The target is a Bacteroidota toxin of the RelE/ParE family, part of a type II toxin-antitoxin system.

Target sequence: MARQIRYSVRASEEQEKLYEYLLVKFGEITVIETDQVIEKIKKQLTNMPFLGKTVKRKNWRLRYVIVKKKLKIYYRINKEYIEIASFRDVRMNPKTLNLKF

The site spans helices and neighbouring strands, and mixes charged side chains with aromatic and aliphatic ones. The binder is a 124-residue nanobody, numbered sequentially rather than by an antibody scheme.

Starting binder: QVQLVESGGGLVQPGGSLRLSCAASGFTSSDKAMGWFRQDPGKEREFVAALNLNSGDTAYADSVKGRFTISRDNAKNTLYLQMNNPKPEDTAVYYCARSDSRFFNPRVLGYDYWGQGTQVTVSS

Predicted structure:
């Protein structure tokens, strides 16, 4: 059985802020399209947990995928679920990523 | 007429278990987010757990991860909170909430409908 998706509180807040930003700047259609792409990626991750690139070589469970060349989705592989850990703009400094392992 | 009705609260011993229910009625869509919040007297409501009714995605506060499980019964339009291994600090009034948005939001301001609450007391 495929793993379930869980959000960290941080990721939930970041996705909300992302959608608020997209709504104001680009309108509702862009929000809907972005949401559909994110939902498709989440489904792929439940079936192919190793799809994303590792953040650090020694921690194979923390990974990311890039969506629309602009958005990084960080996630953790757990025995029973995939945790969505953070949503970040690809231009953000990786040194400000403060995810616990 | 939309309505959320919590039930299942009561007294529970530490290490025991309790299941809260939230019956939802009058809603015309099944793609919305629902959640559980709790509140001590004199404090702001605190996020506990949330579920997206369409995707099944969840989120949990760090304080309840591994102990509480949010779930639903689509046939009965009912949201559940299974509380395993409760602690005295879990004592609170628990509220069921529902958003008008299909977007996942763990914050109080993201929820438009609220139940009246059910008291959970974890004995010391």

Every structure here is computed, and every verdict on binding comes from a prediction rather than a measurement. Each design is made from the template, the best design up to that point, and compared with it.

## Design 1: S55K

Q: Might the S55K variant be expected to bind the target more poorly?

A: No; binding should be similar. In CDR2, S55 only grazes target E39, whereas lysine forms salt bridges with target D35 and E39. Binder F103 loses its contact with D35, which may offset the gain. The template stays.

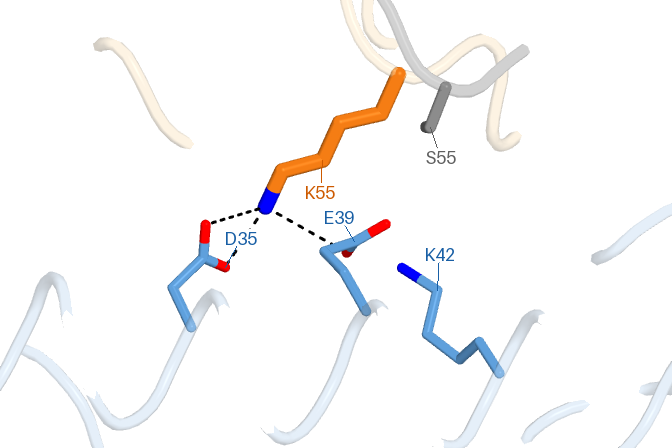
S55K near target D35, E39 and K42, with the old side chain gray, the new one orange and target residues blue. Only one of the repeated predictions is pictured each time, with dashes for its possible hydrogen bonds; the text follows the consensus of the predictions, so the two can differ.

## Design 2: A59G

Q: Would A59G make the binder better?

A: Probably not; it looks far worse. The methyl group of A59, in CDR2, rests against target Y7. With glycine, the binder cannot be placed reliably, perhaps because that contact is gone and the backbone is looser.

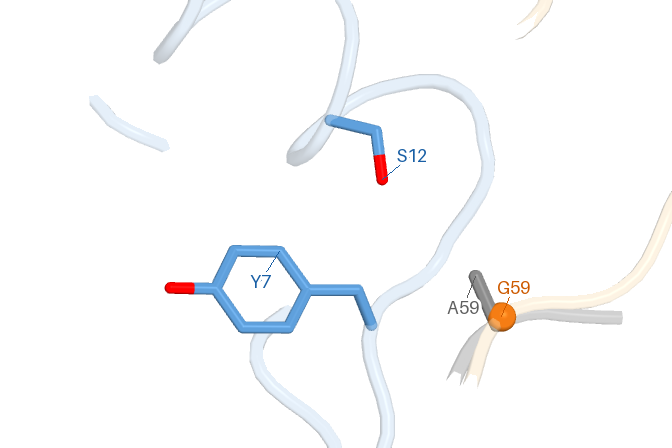
A59G with target Y7 and S12.

## Design 3: G110R

Q: Would the G110R variant be preferred over the template for engaging the target?

A: Yes, it is predicted to bind far better. G110, in CDR3, has no lasting contact, while R110 hydrogen-bonds through its backbone to target E16. Nearby, binder R102 gains a salt bridge with target E28. Binder F104 moves from target Y7 to E39, and binder N105 trades its hydrogen bond to E16 for contact with Y7. Arginine plausibly helps settle the loop against this acidic surface. This becomes the template.

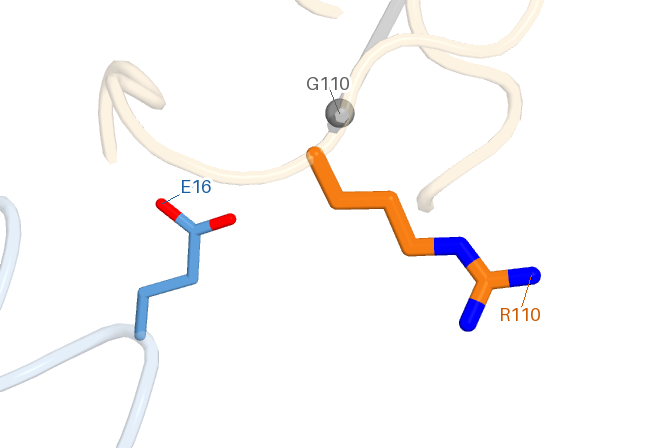
G110R with target E16.

## Design 4: D57L, T58I and F104N

Q: Might a variant with D57L, T58I and F104N be expected to bind more poorly?

A: Yes, much poorer binding is expected. In CDR2 of the template, D57 forms a salt bridge with target K42, and T58 pairs backbone to backbone with target I5 and Y7. In CDR3, F104 lies against target D35 and E39. The variant yields no dependable complex, and the loss cannot be assigned to one substitution.

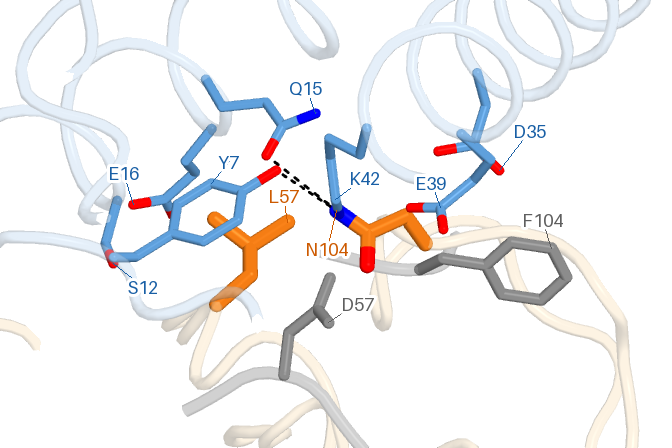
F104N and D57L with target Y7, D35, E39, K42 and nearby residues.

## Design 5: F104A

Q: Would F104A make the binder better?

A: Probably, yes. Alanine keeps the backbone hydrogen bond to target D35 and the contact with target E39, giving up only the packing against D35. A bulky, nonpolar ring may be a poor neighbour for two carboxylates that favor water. F104A is carried forward.

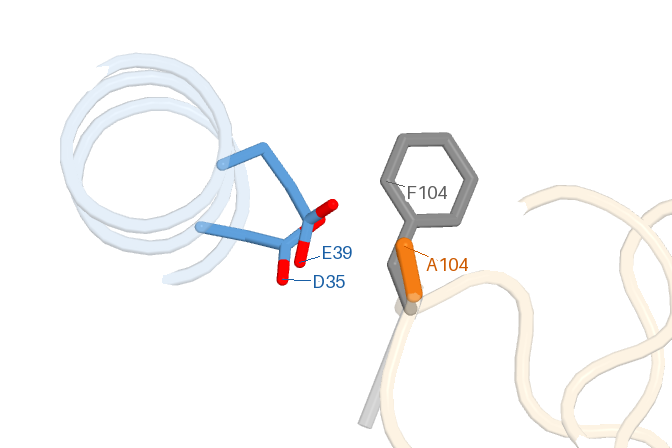
F104A with target D35 and E39.

## Design 6: R110S

Q: Would the R110S variant be preferred over the template?

A: No, the template is predicted to bind far better. Serine loses the backbone hydrogen bond to target E16, and so do binder V108 and L109, while binder N105 leaves target Y7. Since glycine also fares poorly here, arginine's length or charge seems to help hold this stretch of CDR3 in place.

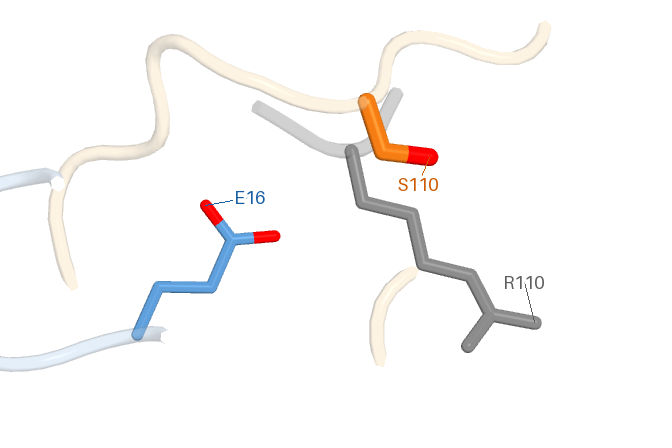
R110S with target E16.

## Design 7: P106V

Q: Might the P106V variant be expected to bind more poorly?

A: Yes, much poorer binding is expected. P106, in CDR3, sits against target Y7 and makes a backbone hydrogen bond to target S12, whereas valine only brushes target S12 and E16. Binder A104 and N105 lose contacts too, although R110 gains a salt bridge with target E20. In this template, the loop may depend on proline's rigidity.

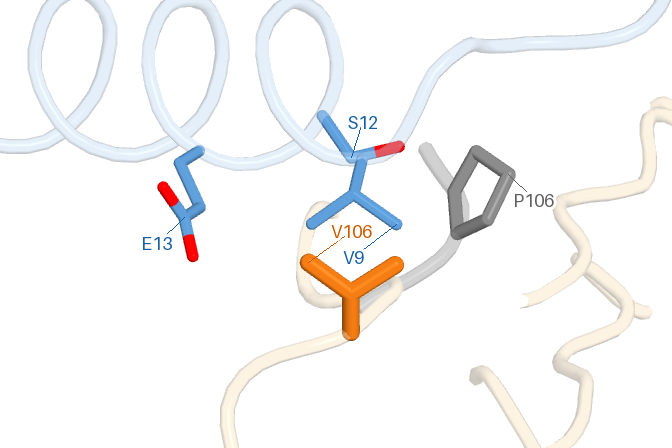
P106V with target V9, S12 and E13, the old binder laid onto the new pose.

## Design 8: K32Y

Q: Would K32Y make the binder better?

A: Probably not; it looks unchanged. Neither lysine nor tyrosine at this CDR1 position engages the target consistently. Binder R110 picks up a salt bridge with target E20, without apparent benefit. The template stays.

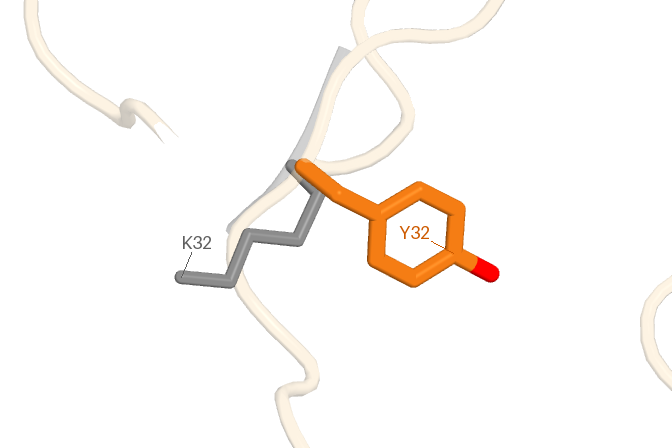
K32Y, with no target residue close enough to draw.

## Design 9: S99T

Q: Would the S99T variant be preferred over the template?

A: No; neither is predicted to bind better. Position 99, early in CDR3, stays out of the interface with either residue, so the added methyl presumably has nothing to act on. Serine is retained.

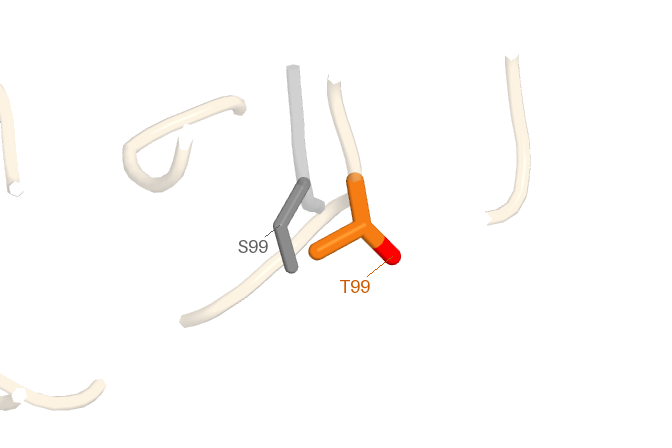
S99T, with no target residue near enough to show.

## Design 10: S55D

Q: Might the S55D variant be expected to bind more poorly?

A: Yes, much poorer binding is expected, and no reliable complex emerges. S55 sits just within reach of target E39, so aspartate would bring one negative charge up to another. Repulsion is a likely cause, as serine and lysine are both tolerated.

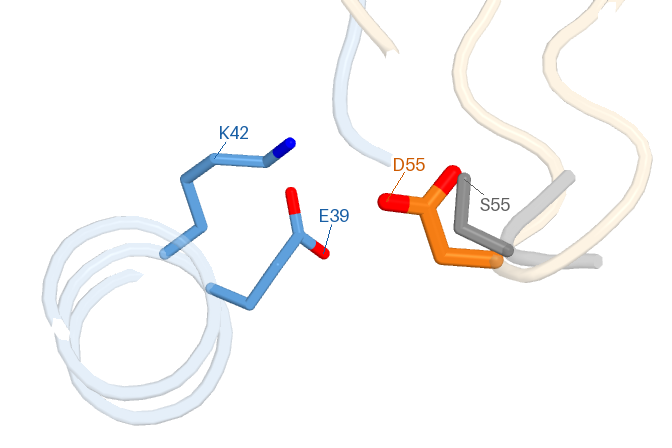
S55D with target E39 and K42, the variant laid onto the template's pose.

## Design 11: R102G

Q: Would R102G make the binder better?

A: Probably not; it looks far worse. R102, in CDR3, forms a salt bridge with target E28. Glycine removes that charge and adds flexibility, and either change could explain why the binder's placement becomes uncertain.

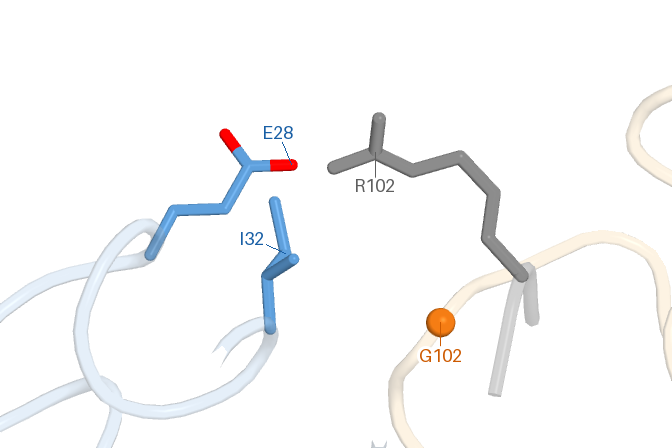
R102G with target E28 and I32, the variant laid onto the template's pose.

## Design 12: D57R

Q: Would the D57R variant be preferred over the template?

A: No, the template is predicted to bind far better. D57 touches target I5 and lies between target E39 and K42, near a like charge but salt-bridged to the lysine. With arginine, no trustworthy pose is found. Pairing with K42 appears to matter more than avoiding E39, though arginine's bulk may also interfere.

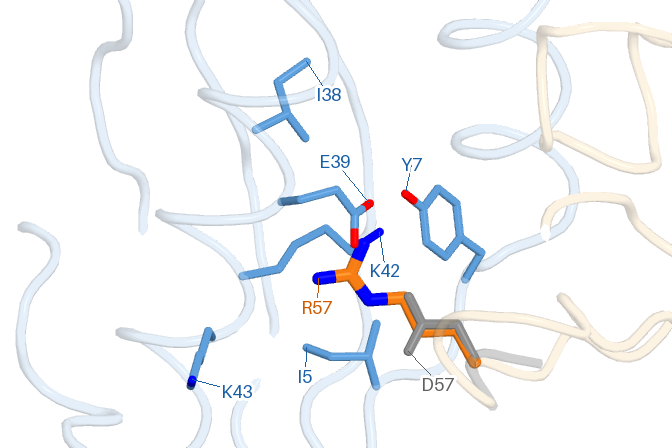
D57R with target I5, E39, K42 and nearby residues, the variant laid onto the template's pose.

## Design 13: S55K, P106V and L109R

Q: Might a variant with S55K, P106V and L109R be expected to bind more poorly?

A: No; it should bind better. The binder settles in a different position. K55 turns a glancing contact into salt bridges with target D35 and E39. V106 keeps proline's backbone hydrogen bond to target S12, but lies against target V9, S12 and E13 instead of Y7. In CDR3, R109 gives up leucine's contacts with target E13, E16 and K17.

Binder R102 now also reaches target Y19 and D35, binder F103 leaves target V31 and I32 for Y7, and binder A104 loses its hydrogen bond to D35. On earlier templates S55K alone is neutral and P106V alone is very unfavorable, while L109R is untested alone, so the credit goes to the combination. All three are carried forward.

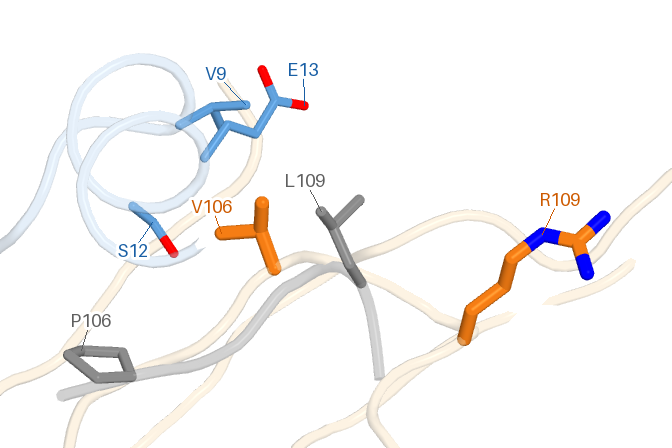
P106V and L109R with target V9, S12 and E13, the old binder laid onto the new pose.

## Design 14: A59I

Q: Would A59I make the binder better?

A: Probably not; it looks worse. Isoleucine keeps alanine's contact with target Y7 and adds target V9 and S12, and binder R110 gains a salt bridge with target E20. However, binder R102 loses target Y19 and D35, and binder F103 loses Y7. The larger side chain may crowd CDR3. Given the glycine result, alanine seems about the right size.

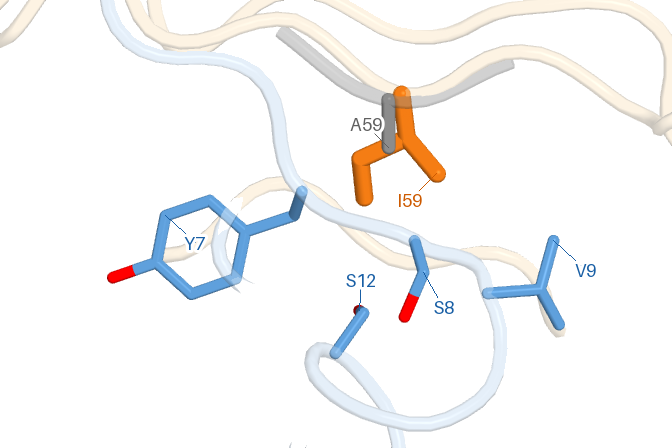
A59I with target Y7, S8, V9 and S12.

## Design 15: D57P

Q: Would the D57P variant be preferred over the template?

A: No, the template is predicted to bind far better, and the variant cannot be positioned with confidence. D57 contacts target I5 and Y7 and pairs with target K42. Like arginine, proline cannot form that salt bridge, and it may also distort the backbone beside binder T58.

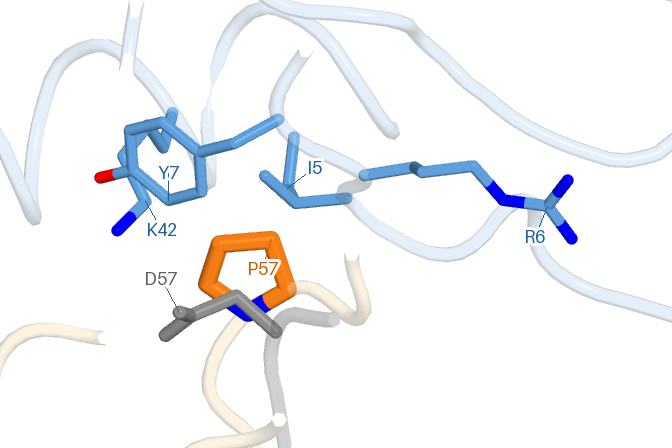
D57P with target I5, R6, Y7 and K42, the variant laid onto the template's pose.

## Design 16: F103W

Q: Might the F103W variant be expected to bind more poorly?

A: Yes, poorer binding is expected. In CDR3, tryptophan keeps phenylalanine's contacts with target Y7, S12, Q15, E16 and Y19, and adds hydrogen bonds to S12. But binder R102 loses target Y19 and its salt bridge with target E28. The bigger ring seems to gain its bonds at its neighbour's expense.

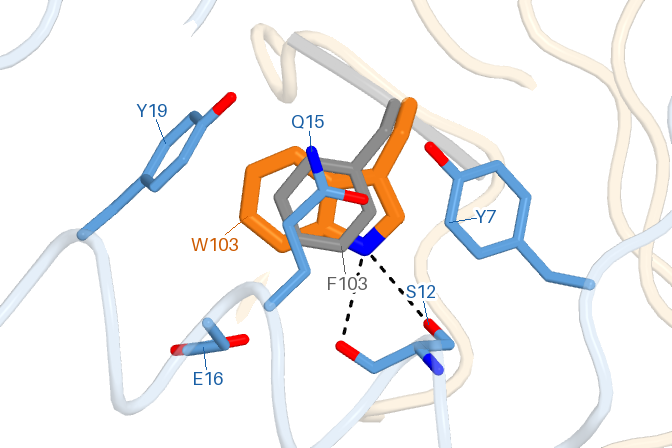
F103W with target Y7, S12, Q15, E16 and Y19.

## Design 17: D57L, T58G and N105A

Q: Would D57L, T58G and N105A together make the binder better?

A: Probably not; it looks far worse, with no convincing complex. Leucine cannot replace the salt bridge to target K42, glycine may loosen the backbone pairing with target I5 and Y7, and alanine cannot make the side-chain hydrogen bond from N105 to target E16. Their separate effects are unknown.

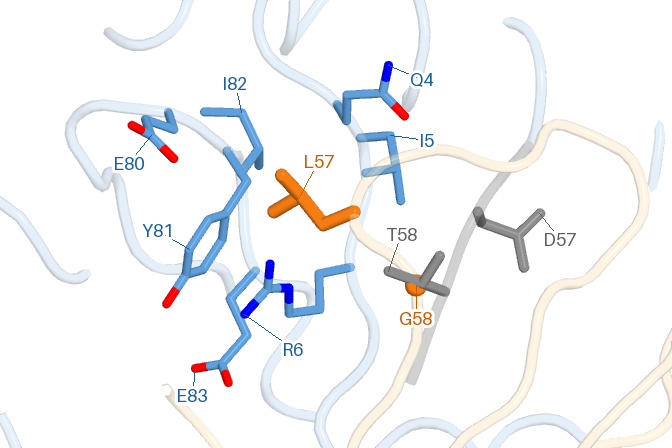
D57L and T58G with target Q4, I5, R6, E83 and nearby residues, the variant laid onto the template's pose.

## What the target wants

The best is design 13, carrying S55K, F104A, P106V, L109R and G110R. Its interface is modelled with confidence, and it is predicted to bind far better than the starting nanobody.

Final binder: QVQLVESGGGLVQPGGSLRLSCAASGFTSSDKAMGWFRQDPGKEREFVAALNLNKGDTAYADSVKGRFTISRDNAKNTLYLQMNNPKPEDTAVYYCARSDSRFANVRVRRYDYWGQGTQVTVSS

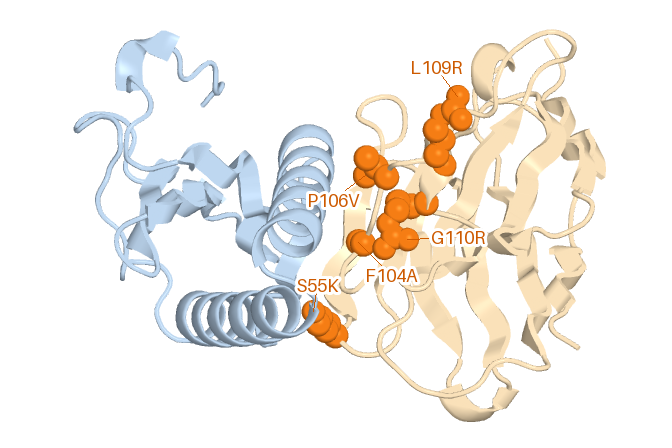
The final complex, target pale blue and binder pale orange, with side chains that differ from the start as orange spheres.

In CDR2, the predictions favor aspartate at 57 facing target K42, backbone pairing from T58 to target I5 and Y7, and a small alanine at 59 against Y7. Beside them, framework F47, Y60 and K65 meet target V9, R6 and E83 respectively, though none is varied here.

Along the acidic helices, the predictions favor arginine at binder 102 for target E28 and at 110 for target E16. They prefer phenylalanine to tryptophan at 103, and alanine to phenylalanine at 104. K55, V106 and R109 are supported only as a set.

They disfavor a negative charge at binder 55, replacing D57, shrinking R102 or R110, and moving 59 to either glycine or isoleucine. Extra contacts are not favored when they appear to displace R102 or F103.